Point mutations in a minibinder against a bacterial pyrophosphokinase

The target is 2-amino-4-hydroxy-6-hydroxymethyldihydropteridine pyrophosphokinase from Bacteriovoracales.

Target sequence: MKIIFSLGSNLDNKTEMLLIASKEIELALEGKAYSSRIFESPPYGPQDQPNFYNIVLELETTQEIGPEGILHIAKKIEEKLGRKHRYHWGPREIDIDIIFIDKLNYHSESLTIPHKEFRKRSFVLEPLKDLPSYNEYKSYYKIIDLEHNDATPLE

Starting binder sequence: QKLPDLILMMLRIAIEKGGEEARKKAKGFRKRRKTANEEQLKQIIKEIIEEFRQYYSEEALKLMYDALQ

Predicted complex (target, then binder):
């Protein structure tokens, strides 16, 4: 089974956070991941916030798990890595979105696959091009480049 | 995970925390990475850890050491 994740961070230690989150996903799903390059994009709203770093991850696993189980794992990793406390700082903030699960179309109250915003997000579409399965997904989902692209790869 | 991509992430972490000093030291590693074979890539990873250890968390160091196996 192939699962495509989008990972994003805009806090301190964002590159390290992406590295650690990618490994947590591999361990939790007992799989092998292929990571895109890191892409940088401007923040939404006020420009005095840090830029976002984003990757897309292609995970291959033989584990028998459904869409809601995958969501549960993603949420547990976000919680583990992205804590905030009134008394203690939670310096590790990470966003993990499920973009595709194989070529499944899935809809529930908690989850939509393909991700409902993926066609509008340059920070998903650009890193997606780095993946081994990109041409397969581009063809199947009829992925079209955005007119405006504000996601650029880090070297 | 590919070793060349791991090296870029390691250097990027170091630059984010160490600024211009780390960037200057990272320049040579980036150049060597481009033409390195697997054994040379592992040697580069060892040298980056030695140079930039202070910038890495224990979790990140574990991942880097695991890649050398």
């Amino acid at each position: 089974m192939k699962i495509i994740f989008s990972l994003g961070s805009n806090l301190d230690n964002k590159t390290e956070m992406l590295l650690i989150a990618s490994k947590e996903i591999e361990l939790a799903l007992e799989g092998k991941a292929y990571s895109s390059r890191i892409f940088e994009s401007p923040p939404y709203g006020p420009q005095d916030q840090p830029n976002f770093y984003n990757i897309v991850l292609e995970l291959e696993t033989t584990q028998e798990i459904g869409p809601e189980g995958i969501l549960h794992i993603a949420k547990k990793i976000e919680e583990k890595l992205g804590r905030k406390h009134r008394y203690h700082w939670g310096p590790r903030e990470i966003d993990i979105d499920i973009i595709f699960i194989d070529k499944l179309n899935y809809h529930s109250e908690s989850l939509t696959i393909p991700h409902k915003e993926f066609r509008k997000r340059s920070f998903v579409l650009e890193p997606l091009k780095d993946l081994p399965s990109y041409n397969e997904y581009k063809s199947y989902y009829k992925i079209i480049d955005l007119e405006h692209n504000d996601a650029t790869p880090l070297e | 995970q590919k070793l060349p991509d791991l090296i870029l992430m390691m250097l990027r972490i170091a630059i984010e925390k160490g600024g211009e000093e780390a960037r200057k030291k990272a320049k040579g590693f980036r150049k060597r990475r481009k033409t390195a074979n697997e054994e040379q890539l592992k040697q580069i990873i060892k040298e980056i850890i030695e140079e930039f250890r202070q910038y890495y968390s224990e979790e990140a160091l574990k991942l880097m050491y695991d890649a050398l196996q």

All structures and binding changes described here are computational predictions rather than experimental observations.

The first step is R12K, in the binder's first helix, where the arginine rests against target T15 and L154. Predicted affinity is essentially unchanged, and the starting design remains the incumbent. The lysine keeps L154 but loses T15, which suggests that one long, positive side chain serves about as well as another here.

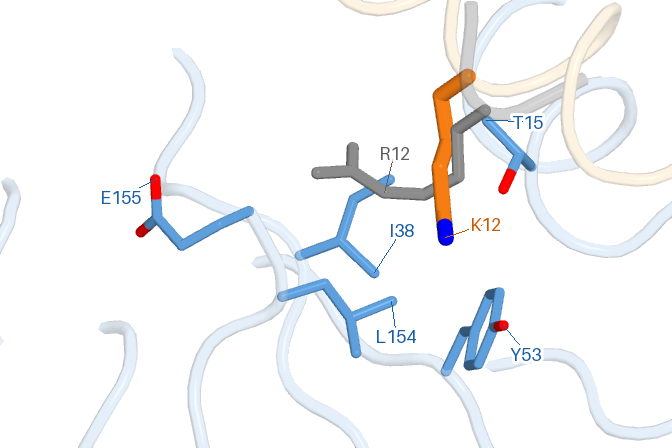
R12K with target T15, Y53 and L154; in the close-ups the old side chain is gray, the new one orange and target residues blue. In every panel, a dashed line is a polar contact in that particular model; only those that persist from model to model count as bonds in the text.

A turn along the same helix, binder E16 hydrogen-bonds to target T15, and E16Q swaps its carboxylate for an amide. Predicted affinity falls sharply. The variant cannot be placed reliably on the target, so there are no new contacts to read. Since glutamine is nearly the same size, the negative charge or its strength as a hydrogen-bond acceptor probably matters.

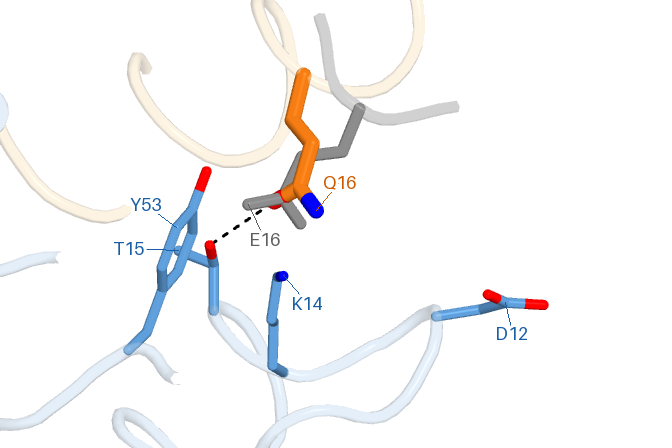
Binder mutation E16Q, with target D12, K14, T15 and Y53.

K17L replaces the neighboring binder lysine, which donates a hydrogen bond to N13 in a target loop. The mutation is expected to hurt, and it is dropped. No dependable complex emerges, but leucine cannot make that side-chain bond, and its loss is a plausible cause.

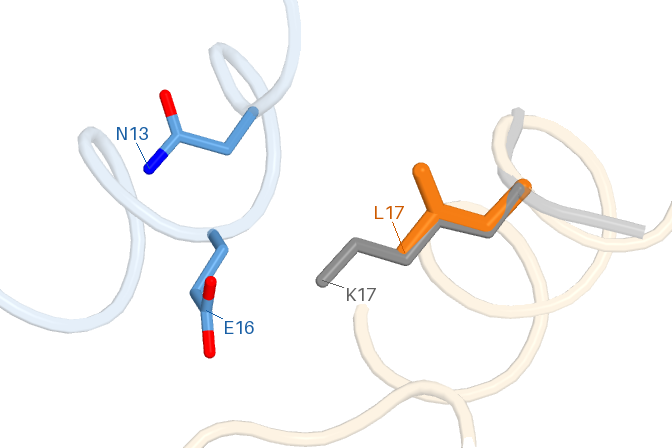
K17L beside target N13 and E16.

Binder M9, also in the first helix, lies against L18 and L19 of a target helix. With M9S, predicted affinity holds about level and the incumbent stays. The serine only grazes target T15, so the methionine's hydrophobic contacts seem to contribute little in the starting design.

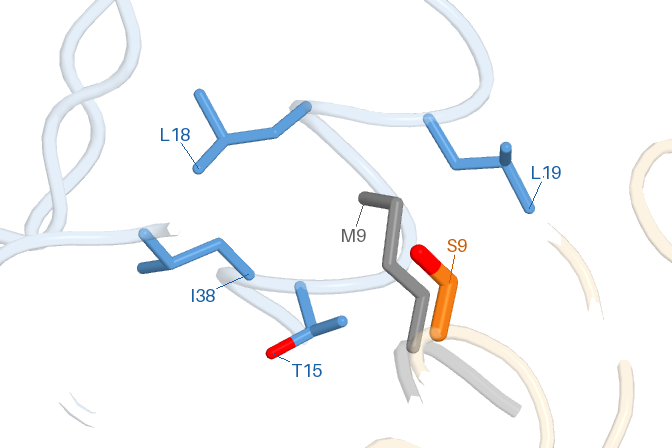
M9S among target T15, L18, L19 and I38.

R12Q returns to the binder arginine that leans on target T15 and L154. Predicted affinity rises, and this variant becomes the incumbent. Glutamine keeps both neighbors, and also meets target Y53 and hydrogen-bonds to it. Elsewhere, binder K2 and E16 gain hydrogen bonds to the backbones of target A33 and T15 respectively, while binder M9 trades target L18 for I55. A shorter, neutral side chain may let the whole helix settle more favorably.

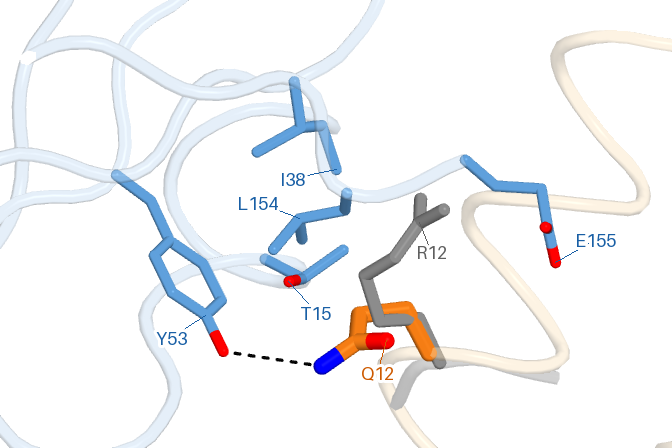
R12Q with target T15, I38, Y53 and L154.

Q12S shortens that glutamine, which touches target T15, Y53 and L154. It is expected to hurt badly. The model finds no convincing arrangement of the two proteins; presumably serine, although polar, is too short to reach the glutamine's partners.

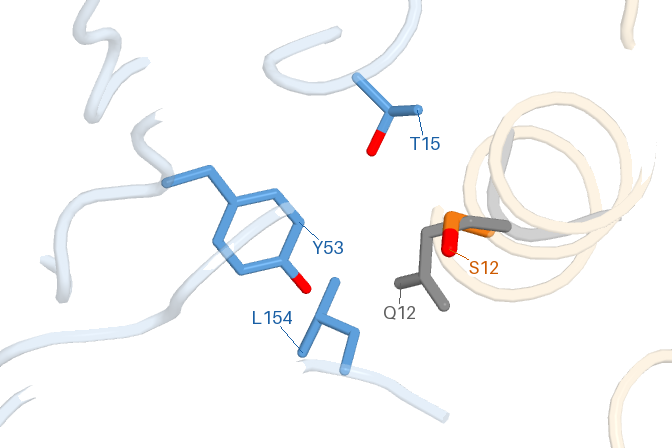
Q12S facing target T15, Y53 and L154.

Q12N keeps the amide that bonds to target Y53 but draws it back by one methylene. Predicted affinity falls, so glutamine stays. Asparagine reaches only target T15, while binder K2 loses its bond to target A33 and binder M9 leaves target I55. The amide apparently needs the longer side chain to be useful.

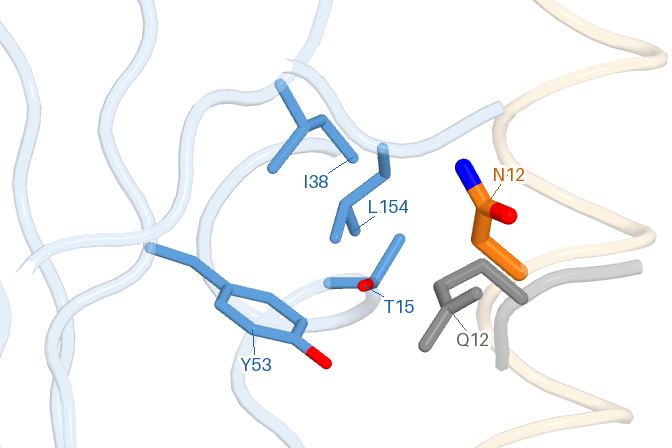
Q12N and the surrounding target T15, I38, Y53 and L154.

In the incumbent, binder E16 hydrogen-bonds to both the side chain and the backbone of target T15. Reversing its charge with E16R brings a steep fall in predicted affinity, and the binding geometry becomes uncertain. Arginine is a bulky donor where glutamate is an acceptor. Together with E16Q, this suggests that the site wants a carboxylate, as often suits the exposed backbone amides at the start of a helix.

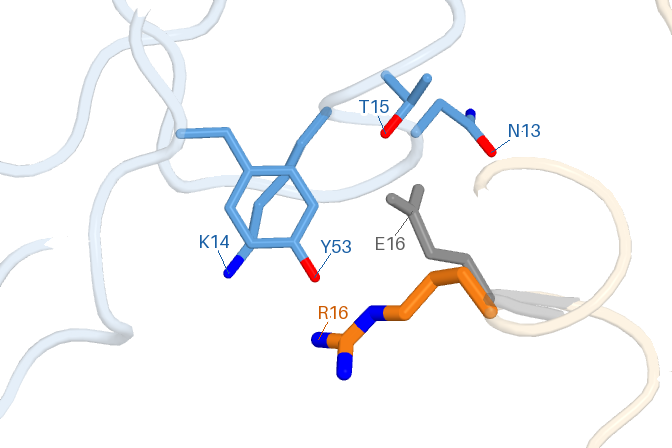
Binder mutation E16R laid onto the earlier design's pose, with target N13, K14, T15 and Y53.

The next step is M9N, at a methionine that now nestles among target T15, L19, I38 and I55. Predicted affinity falls a long way. Asparagine merely brushes T15, L19 and I38. Binder K17 gains a salt bridge to target E16, but binder K2 loses its links to target E26 and A33. An amide may be costly to bury in this greasy patch. Polar serine was tolerated, though before R12Q changed the packing, so side chain and background cannot be separated.

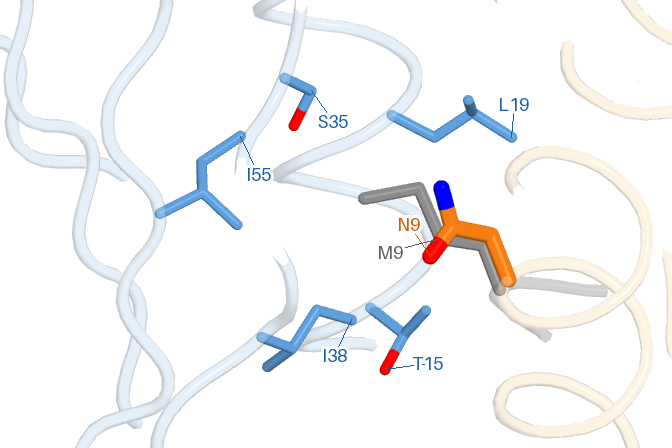
M9N with target T15, L19, I38 and I55.

On the binder's fourth helix, E59 lies against target I20 and close to the like charge of target E24. E59D is expected neither to help nor to hurt, and is not kept. Aspartate still touches I20 and avoids E24, but binder K2 loses its bond to target A33 and binder R30 parts from target E155. Any relief of repulsion seems small or offset.

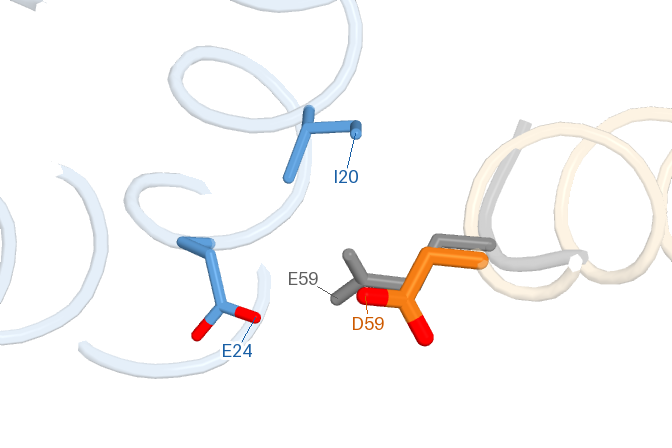
E59D near target I20 and E24.

I13E puts a carboxylate in the first helix, where the binder's isoleucine covers target T15 and E16. The mutation is expected to hurt severely, and it yields no trustworthy model of the complex. The likely trouble is that it removes a hydrophobic contact while setting a negative charge beside the target's glutamate.

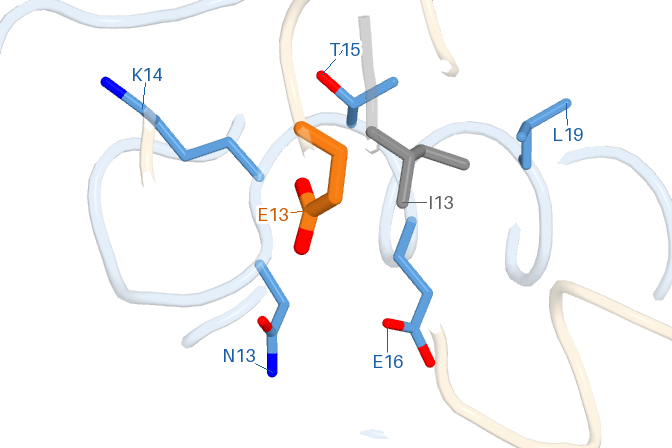
Binder mutation I13E, with target N13, T15, E16 and L19.

Q1M changes the binder's N-terminal residue, which makes no lasting contact with the target. Predicted affinity rises substantially, giving a new incumbent that carries Q1M and R12Q. Methionine lies against target S35, and its backbone hydrogen-bonds to target E26. Binder K2 gives up its salt bridge to E26, instead pairing backbone to backbone with target A33 and resting on Y34, while binder D5 bonds to the backbone of target S35. The nonpolar side chain probably helps seat the terminus along this target strand, outweighing binder M9's lost contact with target I38.

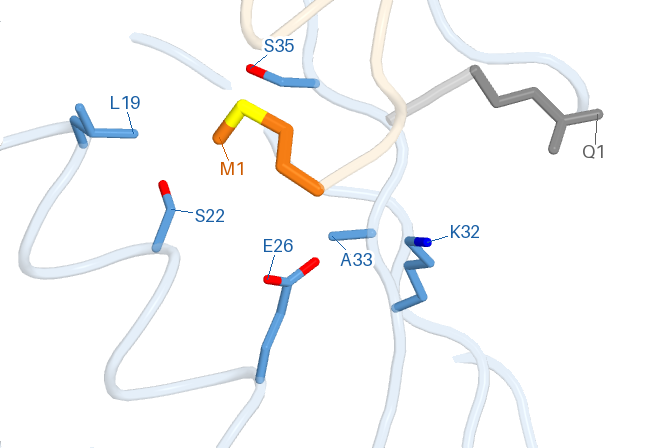
Q1M with the old binder laid onto the new pose, showing target L19, E26, A33 and S35.

Binder S57, in the loop before the fourth helix, hydrogen-bonds to target E16. With S57Y, predicted affinity falls, and the serine is retained. Yet tyrosine touches target N13, E16 and W89, bonding to N13 and, through its backbone, to E16; binder K17 also gains a salt bridge to that glutamate. These added contacts do not explain the result.

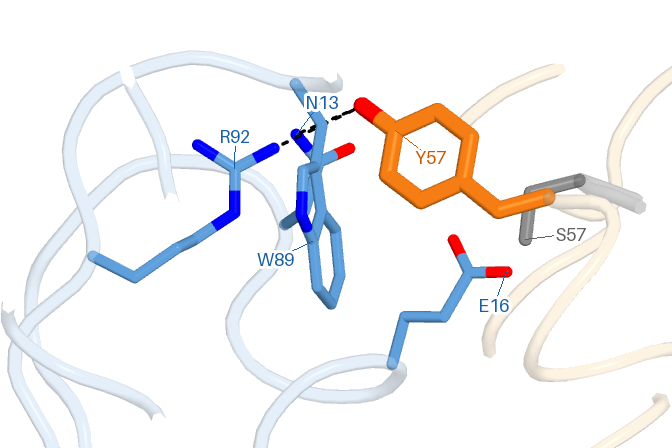
S57Y with target N13, E16, W89 and R92.

D5Q alters the first-helix aspartate that sits against target S35 and bonds to its backbone. This is expected to hurt. Glutamine still touches S35, but its hydrogen bond goes to target Y34 instead. The short carboxylate appears better suited to holding the strand's main chain.

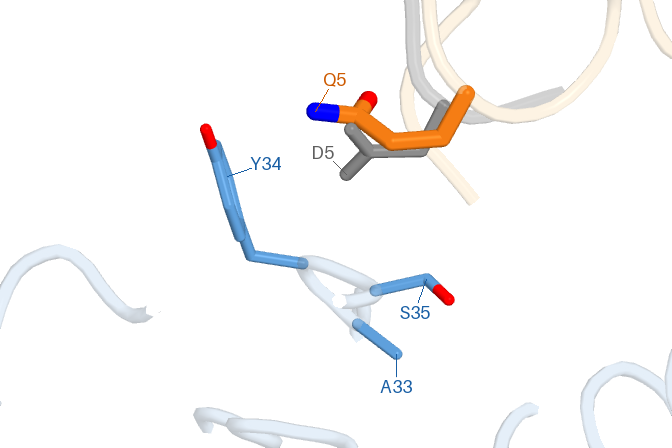
D5Q alongside target A33, Y34 and S35.

Binder K2 rests on target K32 and Y34 and pairs with the backbone of A33. K2T leaves predicted affinity about where it was, so the incumbent stands. Threonine retains only the Y34 contact, binder M1 slips off target S35, and binder R23 loses a salt bridge to target E155. Lysine seems dispensable here, though the contacts do not show why these losses cost so little.

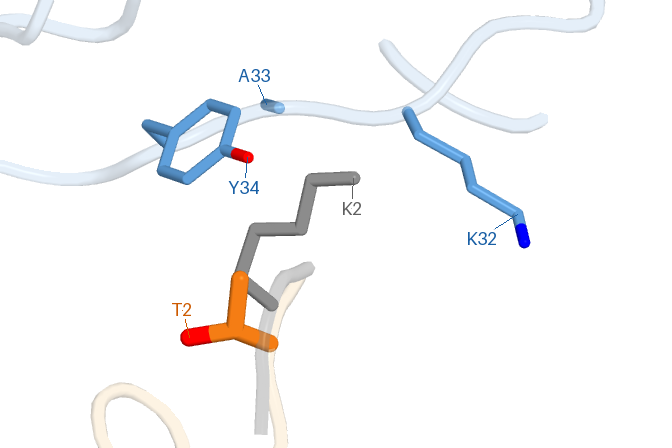
K2T next to target K32, A33 and Y34.

E59L removes the charge from the binder glutamate that leans on target I20. There is no appreciable change in predicted affinity, and the mutation is set aside. Leucine touches I20 just as glutamate and aspartate do, suggesting that this position is fairly indifferent to losing its charge.

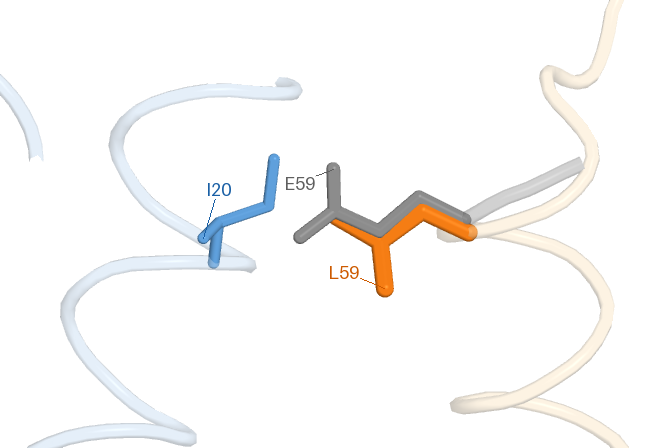
E59L against target I20.

Binder Q12 now contacts target T15, I38 and L154, and Q12L offers that site a purely hydrophobic side chain. Predicted affinity falls markedly. Leucine only skims T15 and I38. Binder S57 gains a backbone hydrogen bond to target E16, but binder K2 and D5 lose their bonds to the target strand, and binder R23 its salt bridge. With the other variants here, this points to a need for a long, polar side chain without early branching.

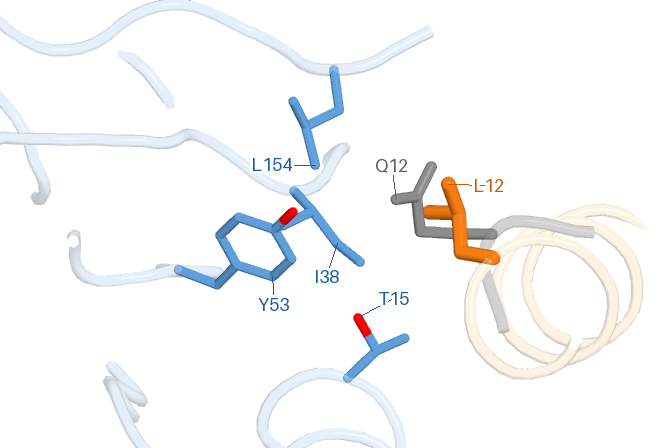
Q12L amid target T15, I38, Y53 and L154.

L63I moves the branch point of a fourth-helix side chain that lies on target I20 and K23. It is expected to help, and joins Q1M and R12Q in the incumbent. Isoleucine keeps both contacts and adds target L19, while binder M9 shifts from L19 to target I38. As the two residues are isomers, the gain probably comes from a closer fit to the target helix.

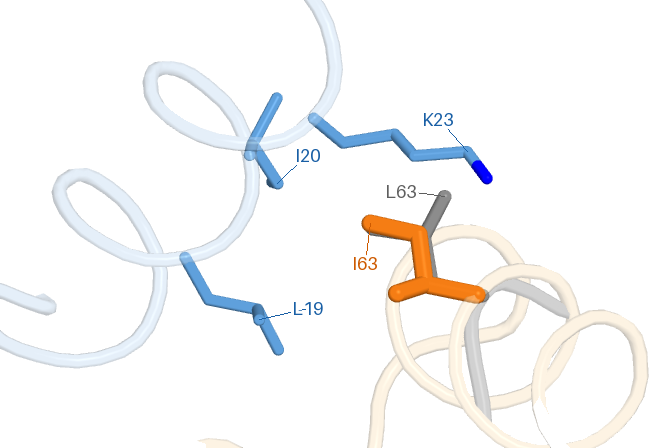
L63I with target L19, I20 and K23.

M1Q restores glutamine at the binder's terminus, where methionine now touches target L19 and S35 and bonds through its backbone to E26. Predicted affinity falls, and methionine stays. Glutamine makes only glancing contact with target Y34. Binder K2 regains its salt bridge to target E26, but K2 and D5 lose their hydrogen bonds to the target strand. This largely reverses the changes seen with Q1M and supports the idea that methionine anchors the terminus.

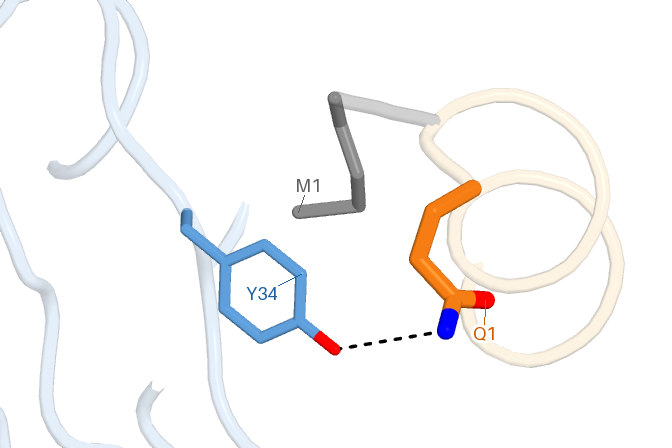
M1Q with the old binder laid onto the new pose, showing target Y34.

The best design of the series carries Q1M, R12Q and L63I. Its predicted affinity is far above that of the start, and its interface is modelled with confidence.

Final binder sequence: MKLPDLILMMLQIAIEKGGEEARKKAKGFRKRRKTANEEQLKQIIKEIIEEFRQYYSEEALKIMYDALQ

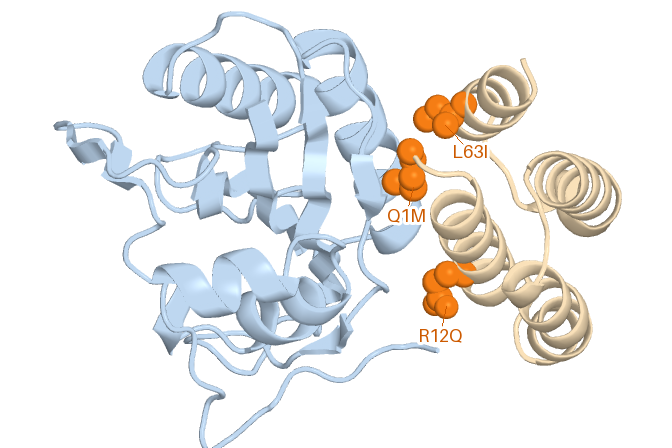
The whole final complex, with the target pale blue, the binder pale orange and side chains that differ from the start as orange spheres.

The predictions favor a binder that covers the target helix from T15 to K23 and also holds the strand from A33 to S35. At the strand, they prefer methionine at binder position 1 and aspartate at 5, a combination that supports hydrogen bonds to the target's main chain. Around target T15, they favor glutamine at binder position 12, hydrophobic isoleucine at 13 and glutamate at 16, with lysine at 17 as a donor to target N13. Nonpolar packing completes the interface: binder L6, which was not varied, lies on target L19, binder M9 on target I38 and I55, and binder I63 on target L19, I20 and K23.

Binder positions 2 and 59 tolerate the substitutions tried. The changes predicted to weaken binding are a short or purely hydrophobic side chain at 12, a negative charge at 13, loss of the carboxylate at 16, leucine at 17, asparagine at 9, glutamine at 1 or 5, and bulky tyrosine in place of the small serine at 57, even though it touches more of the target.